The starting design is an antibody Fv, a paired heavy-chain and light-chain variable domain, seated against a bacterial DUF6935 domain-containing protein. The structures, and every gain, loss or lack of change described here, come from computation rather than measurement. Residues are numbered sequentially along each chain.

Target: MDTTPRTETFTFNALPKNLAEMKALPEASLNTPHKTAALCVAALCNINNDLNATWEMLEYLNGPTQWSQSQKELVNRRLLKSKDNKSYITYAFFDGATPANSYTPTMPYTIKVTSDKNSFSEDGGYKWAKVYLHSGGADSPAPITMRYKESTGRWFVTNVMIALTDIRTPADKDPWK

Starting design: VH: QVQLQQSGPGLVKPSGTLSLTCAVSGASITDSNYLSWVRQSPGRGLEWIGGINIFGFTNYSPSLKSRVTMSVDQPKNQFSLHLTSVTAADTAVYYCARRRQGESYWGQGTLVTVSS VL: DIQLTQSPSSLSVSVGDRVTITCRASQAIENYFAWYQQKPGKAPKLLLYAASNLASGVPSRFSGSGSGTDFTLTISSLQPEDFATYYCQHKFMKHFFGGGTKVEIK

Backbone model:
């Protein structure tokens, strides 16, 4: 387990549309919290295309203890076109995406994930990580929290909700533009 | 017009608890991206204390983390700061702040004095 | 911990002057950087966020630049309402403020 402060950069020519495609990616090893965070963003980008396939990917990333029903409902409410319709947030974490260009990333899709000296901790007999996503639409980096499974050496997402709340409205959805 | 109105005692005894409340008017607190508290002492600059979002997730200044709690009261459209075990070093003007869509709204400030 | 050092701590200037205030981080940091203006007895006012973006309602004479360890606030032609104290802030995991720069009339 490497706790050295760093930024890992991940590039995708195409985002995974289902779990089989996700598992074919080298990041699917989940052996750093950075890899798991990047895949979590990539999976969420598919939510309005195929809700069931997206949740199969998220369940792979959430690990043996799944998120609560209320956490799942908050994700769906925030991002689904039929609900709050804020799925632009998921694209906001890729390089080149800003409010001015309606969060259109520079291709290929590139995402940076940062850990610092305080990102790794132990509590309650478990190892935890808090890593940070970057966005041209955020005032500060957005945390995503992880828990480590010792038997597999894998990191699993425990909470993504802060990352889904602090992104500026894109210019084309601003009624004053 | 969105306004933040602060309330709470301006005088706290050493080892007591500093408690402040920030009431939001002109908007629902549930529209807020981040709710925070900042303090400023004479001759010292601004110091971020911590923040909370509408889902209840907090982040606190490491130097204050052991003594700070924050909460949101959605029915009352308010959020609050509690700082325990205060000393004279906690004497400051305390500001609440609300961020929505990148815009910042600030309360009027409350001078809190820690004195016997 | 990352420290922010503002320089200068104070300036004596005239209306119309170009004003430059520098904020230096003790280590290379991300560009989550804000600038605030504060007048006596008032709450701070956000001027710039993400190093170079003007906040709503801020005049175009204010600009920001920088990355890594060095960040700069510039007022291209100082106006009478610009006499104030200015603070930088880095908003990462910890939301550190600089020590402030007081801009006074000469």
């Amino acid at each position: 387990m490497d706790t050295t402060p760093r930024t890992e950069t991940f590039t995708f020519n195409a985002l995974p549309k289902n779990l089989a495609e996700m598992k074919a990616l080298p990041e699917a090893s989940l052996n750093t919290p950075h890899k798991t965070a990047a895949l979590c963003v990539a999976a969420l980008c598919n939510i309005n295309n195929d809700l069931n396939a997206t949740w199969e990917m998220l369940e792979y990333l959430n690990g043996p203890t799944q998120w609560s029903q209320s956490q799942k409902e908050l994700v769906n409410r925030r991002l689904l076109k039929s609900k709050d319709n804020k799925s632009y947030i998921t694209y906001a974490f890729f390089d080149g995406a800003t409010p001015a260009n309606s969060y259109t990333p520079t291709m290929p899709y590139t995402i940076k994930v940062t850990s610092d000296k305080n990102s790794f901790s132990e509590d309650g007999g478990y190892k935890w990580a808090k890593v940070y996503l970057h966005s041209g639409g955020a005032d500060s980096p957005a945390p995503i929290t992880m828990r480590y499974k010792e038997s597999t050496g894998r990191w699993f997402v425990t909470n993504v909700m802060i990352a889904l709340t602090d992104i500026r409205t894109p210019a084309d959805k601003d009624p004053w533009k | 017009q969105v306004q933040l109105q602060q309330s709470g005692p301006g005088l706290v005894k050493p080892s007591g608890t500093l408690s402040l409340t920030c009431a939001v008017s002109g908007a629902s607190i549930t529209d807020s991206n981040y709710l925070s508290w900042v303090r400023q002492s004479p001759g010292r600059g601004l110091e971020w204390i911590g923040g909370i979002n509408i889902f209840g997730f907090t982040n606190y200044s490491p130097s204050l983390k052991s003594r700070v709690t924050m909460s949101v009261d959605q029915p009352k459209n308010q959020f609050s700061l509690h700082l325990t075990s205060v000393t004279a070093a906690d004497t400051a003007v305390y500001y609440c702040a609300r961020r929505r869509q990148g815009e910042s709204y600030w309360g009027q400030g409350t001078l809190v004095t820690v004195s016997s | 911990d990352i420290q922010l050092t503002q320089s200068p701590s104070s300036l004596s200037v005239s209306v119309g002057d170009r004003v430059t205030i520098t904020c230096r981080a003790s280590q290379a940091i991300e560009n989550y950087f804000a600038w605030y203006q504060q007048k006596p007895g008032k709450a701070p006012k956000l001027l710039l966020y993400a190093a170079s973006n003007l906040a709503s309602g801020v005049p175009s004479r204010f600009s920001g630049s920088g990355s890594g360890t060095d960040f700069t606030l510039t007022i291209s032609s100082l106006q009478p309402e610009d006499f104030a104290t200015y603070y930088c802030q880095h908003k990462f995991m910890k939301h550190f403020f600089g020590g402030g720069t007081k801009v006074e009339i000469k």

Light-chain Y32 and F92 lie against the target loop running from H134 to P141, where heavy-chain R99 and light-chain K91 form salt bridges with target D139. Heavy-chain F55 rests on target L74 and T165, and heavy-chain F57 on N159, M161 and I162. This is the initial working design, against which a candidate is judged.

Light-chain Y32D, in CDR-L1, makes the modelled interaction much weaker. The tyrosine hydrogen-bonds to target H134 and the S135 backbone, and its ring lies against H134, D139, S140 and P141. With aspartate, no reliable pose emerges. A short, negative side chain probably cannot cover this loop and may be repelled by D139.

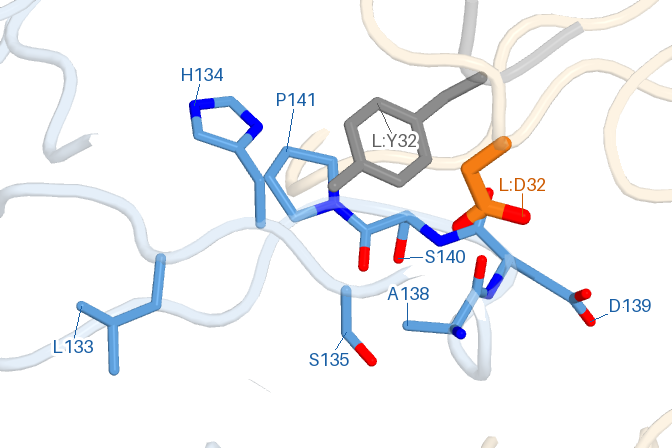
Light-chain Y32D is overlaid on the earlier pose beside target H134, S135 and D139 to P141, with the old side chain gray, the new one orange and target residues blue. Here and below, any dashes link polar atoms that lie close in one sampled model; the text goes by what most predictions agree on, which may be fewer bonds.

With heavy-chain N33G+R99I, the candidate is less likely to bind, by the model. N33 in CDR-H1 hydrogen-bonds to the target T165 backbone, while R99 in CDR-H3 pairs with target D139 and D166. Neither glycine nor isoleucine can make those side-chain bonds. The pose becomes uncertain, and the loss cannot be assigned to either substitution alone.

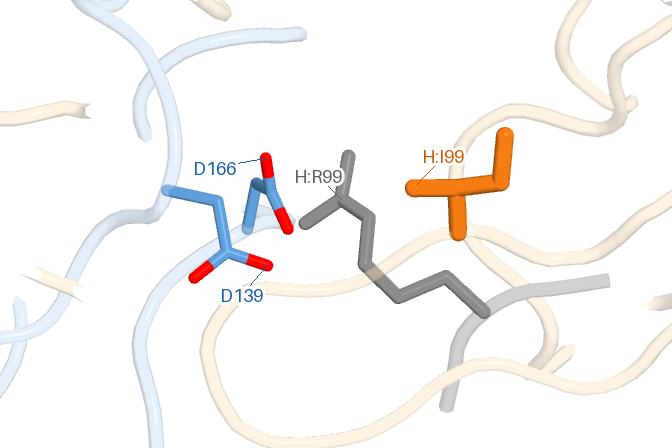
Heavy-chain R99I is overlaid on the earlier pose near target D139 and D166.

Light-chain Y32S+K94R greatly weakens the modelled interaction. K94 in CDR-L3 only grazes target N118, and arginine preserves its charge. Serine keeps a hydroxyl at position 32 but lacks the tyrosine's reach and broad surface. That makes Y32S the likelier cause, although the substitutions are not separated and the complex cannot be placed with confidence.

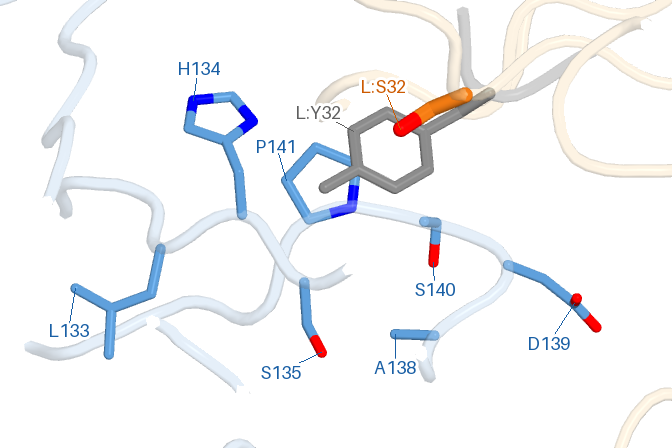
Light-chain Y32S is shown with target H134, S135 and D139 to P141.

Heavy-chain N53Y, in CDR-H2, makes binding more likely, by the model. The asparagine brushes target I162 and T165, and the tyrosine only brushes S140, so its own contacts explain little. The pose shifts, however. Heavy-chain F55 moves from target L74 and T165 onto I162, heavy-chain N33 gains a hydrogen bond to T165, and the heavy-chain G102 backbone gains one to R168, while heavy-chain F57 leaves N159. The bulky ring may help by reseating its neighbours. This candidate becomes the working design.

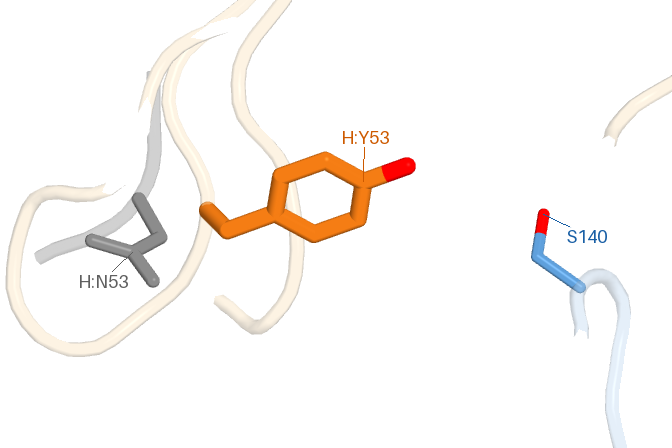
Heavy-chain N53Y is shown near target S140, with the old binder overlaid on the new pose.

For light-chain S56R, in CDR-L2, the modelled interaction is essentially unchanged. Serine scarcely reaches target D174, whereas arginine forms a salt bridge with it and lies against W176. At the rim of an interface, such contacts may only repay the cost of shedding water and immobilising a flexible side chain. The working design keeps S56.

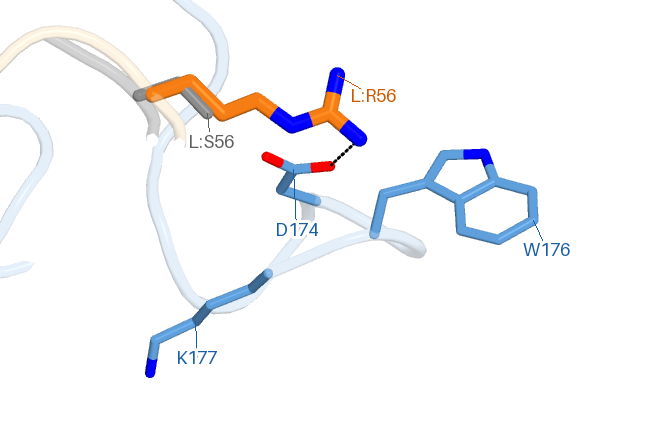
Light-chain S56R is shown with target D174, W176 and K177.

The pairing of heavy-chain R99L with light-chain S56M is far less likely to bind, by the model. Leucine removes the positive charge facing target D139 and D166, methionine replaces a serine with hardly any contact, and no dependable pose results. Since light-chain position 56 has already tolerated a large residue, suspicion falls on the lost arginine, though R99L is not tested alone.

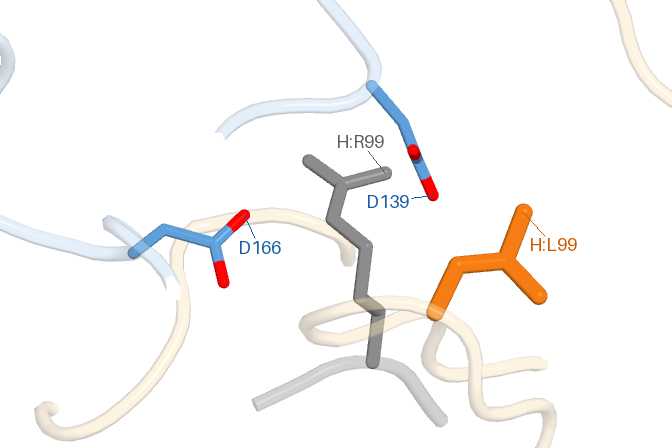
Heavy-chain R99L is shown with target D139 and D166.

Light-chain F92I, in CDR-L3, leaves the candidate about as likely to bind, by the model. Both side chains rest on target P141, suggesting that nonpolar bulk is enough here. As the pose shifts, heavy-chain Y53 reaches target I162 and heavy-chain F55 returns from I162 to L74 and T165, but the hydrogen bonds gained with N53Y disappear. These changes seem to balance, and F92 stays.

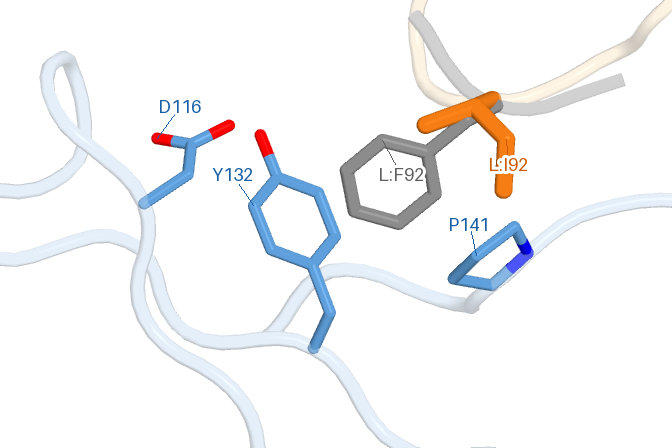
Light-chain F92I is shown with target D116, Y132 and P141.

Combining heavy-chain N33R with light-chain Y32N makes the modelled interaction much weaker. In the working design, N33 hydrogen-bonds to target T165 and sits against D166. Arginine could complement that acid but may be too large for the space, while asparagine at light-chain 32 gives up the ring covering the target loop. With the pose unresolved, either or both could be responsible.

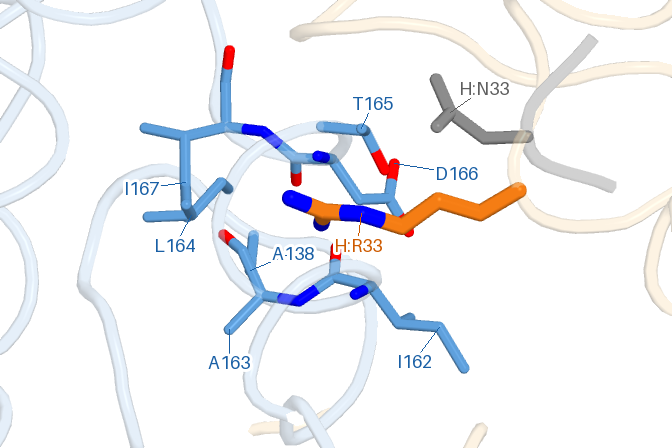
Heavy-chain N33R is overlaid on the earlier pose near target A138 and I162 to I167.

Heavy-chain G102P plus light-chain Y32D is much less likely to bind, by the model. G102 in CDR-H3 hydrogen-bonds through its backbone to target R168, and proline would restrict that backbone and remove its amide hydrogen. The model finds no convincing placement, but Y32D has already done this alone, so the proline's effect remains unknown.

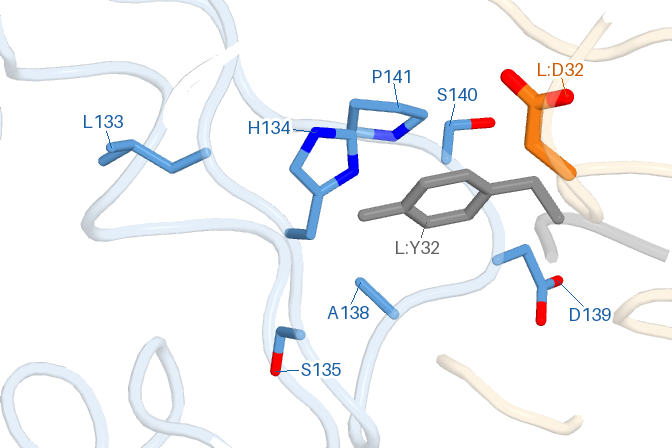
Light-chain Y32D is shown beside target H134, S135 and D139 to P141.

Under heavy-chain R100Q plus light-chain Y32L, the modelled interaction weakens sharply. R100 in CDR-H3 lies near target R78, so glutamine could relieve a repulsion between like charges. Leucine offers nonpolar bulk at light-chain 32 but cannot make the tyrosine's hydrogen bonds. The pose is again unreliable, and any benefit from R100Q may be masked by that loss.

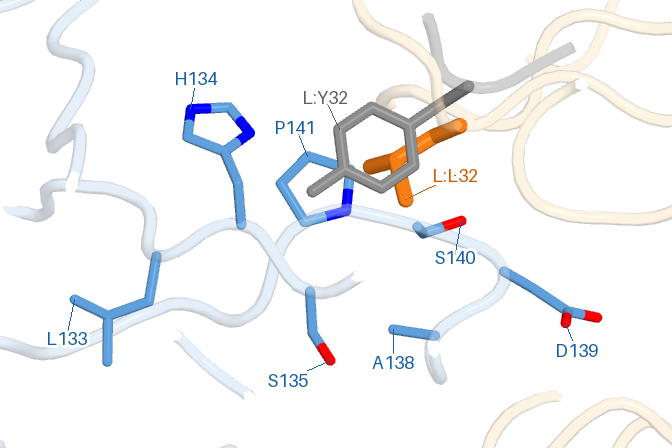
Light-chain Y32L is overlaid on the earlier pose beside target H134, S135 and D139 to P141.

Light-chain Y32K leaves the modelled interaction at about the same strength. Lysine loses the contacts with target H134, yet still lies along D139, S140 and P141 and hydrogen-bonds to the backbone of S135 and A138. The shifted pose improves heavy-chain packing on target P143 and I162, but gives up contacts with G136, G137 and R168. Lysine and tyrosine are both long and tipped with a hydrogen-bond donor, a combination that aspartate, serine, asparagine and leucine lack and that may be what this loop needs. The working design retains Y32.

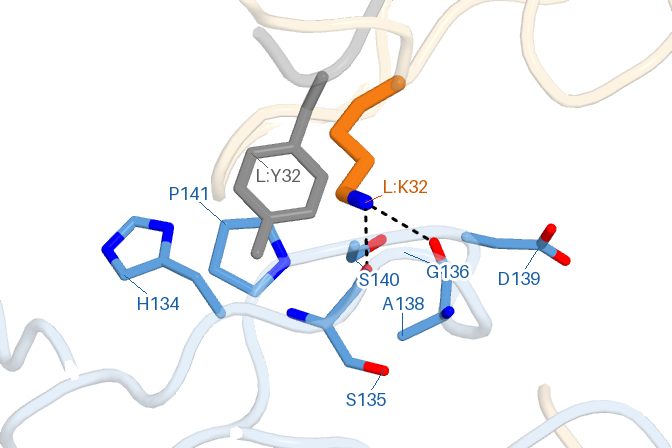
Light-chain Y32K is shown with target H134 to G136 and A138 to P141.

Heavy-chain Y53L makes binding far less likely, by the model. The tyrosine has only a glancing contact with target S140, yet leucine leaves the complex without a trustworthy pose. Direct contacts do not explain this. Since tyrosine outperforms both asparagine and leucine, its particular shape may support the surrounding CDR-H2 loop.

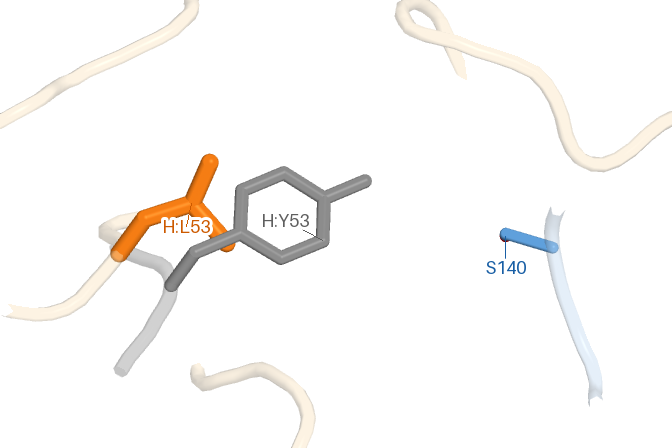
Heavy-chain Y53L is overlaid on the earlier pose near target S140.

With light-chain K91L+K94Y, both in CDR-L3, the modelled interaction gets much stronger. K91 has a salt bridge with target D139 and a backbone hydrogen bond to S140, whereas leucine simply packs against S140. K94 has no lasting contact, whereas tyrosine hydrogen-bonds to target N118. In the shifted pose, heavy-chain Y53 and F57 settle on target I162 as F55 leaves it, and heavy-chain N33 hydrogen-bonds to D166. Heavy-chain R99 loses its salt bridge with D166, and G102 its bond to R168.

R99 still pairs with target D139, so the lysine at light-chain 91 may be dispensable and costly to bury. Neither substitution can take the credit alone, and both enter the working design.

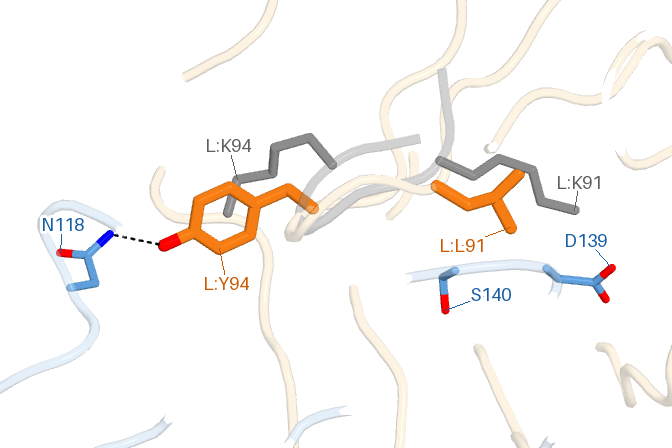
Light-chain K91L+K94Y is shown with target N118, D139 and S140.

Heavy-chain F57L, in CDR-H2, yields a candidate that is more likely to bind, by the model. Phenylalanine lies against target K130, P143 and I162. Leucine keeps these contacts and adds T145, suggesting that a branched side chain fits this patch of strands and helix better than a flat ring. The substitution is carried forward.

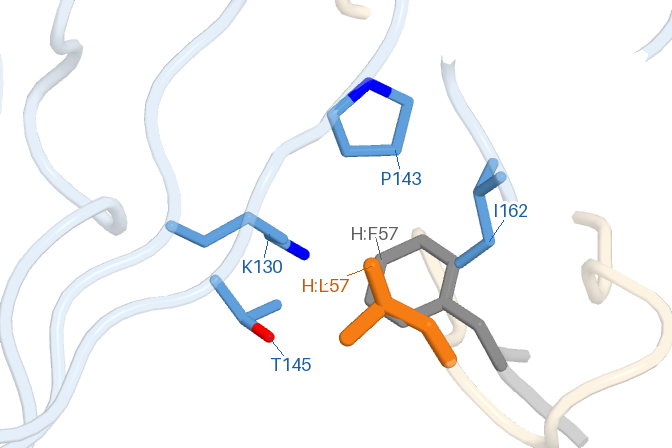
Heavy-chain F57L is shown with target K130, P143, T145 and I162.

The best design overall therefore carries heavy-chain N53Y+F57L and light-chain K91L+K94Y. Its predicted pose is confident, and it is far more likely to bind than the starting design, by the model.

Final design: VH: QVQLQQSGPGLVKPSGTLSLTCAVSGASITDSNYLSWVRQSPGRGLEWIGGIYIFGLTNYSPSLKSRVTMSVDQPKNQFSLHLTSVTAADTAVYYCARRRQGESYWGQGTLVTVSS VL: DIQLTQSPSSLSVSVGDRVTITCRASQAIENYFAWYQQKPGKAPKLLLYAASNLASGVPSRFSGSGSGTDFTLTISSLQPEDFATYYCQHLFMYHFFGGGTKVEIK

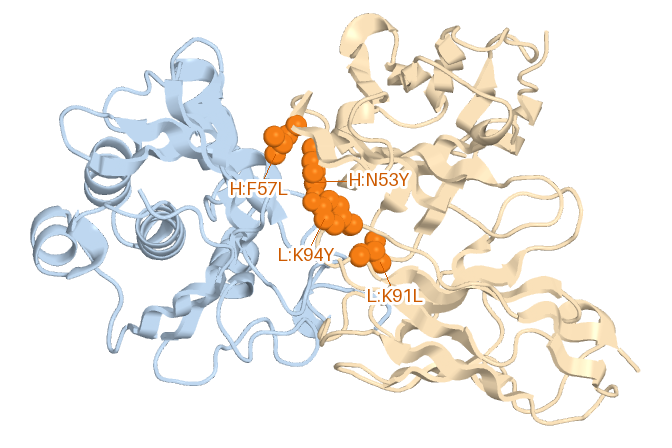
The whole final complex is shown with the target pale blue, the binder pale orange and the side chains that differ from the start as orange spheres.

The predictions favor a binder that grips the target's H134 to P141 loop. Light-chain 32 calls for a long hydrogen-bond donor, tyrosine or lysine, and light-chain 92 accepts phenylalanine or isoleucine against P141. Light-chain L91 and Y94 are favored as a pair, meeting target S140 and N118. Heavy-chain R99 appears worth keeping opposite D139, although it is only ever replaced alongside another substitution.

Next to that loop, the predictions favor covering target P143, T145, M161 and I162 with tyrosine at heavy-chain 53 and leucine at 57, flanking the unchanged F55. Heavy-chain N33 and Q101, with light-chain Y49, extend the modelled interface along target D166 to T169. The clearest things to avoid are aspartate at light-chain 32 and leucine at heavy-chain 53, and probably also other short or purely nonpolar residues at light-chain 32 and nonpolar replacements for heavy-chain R99. An extra salt bridge at the rim, as from light-chain 56, brings no predicted gain.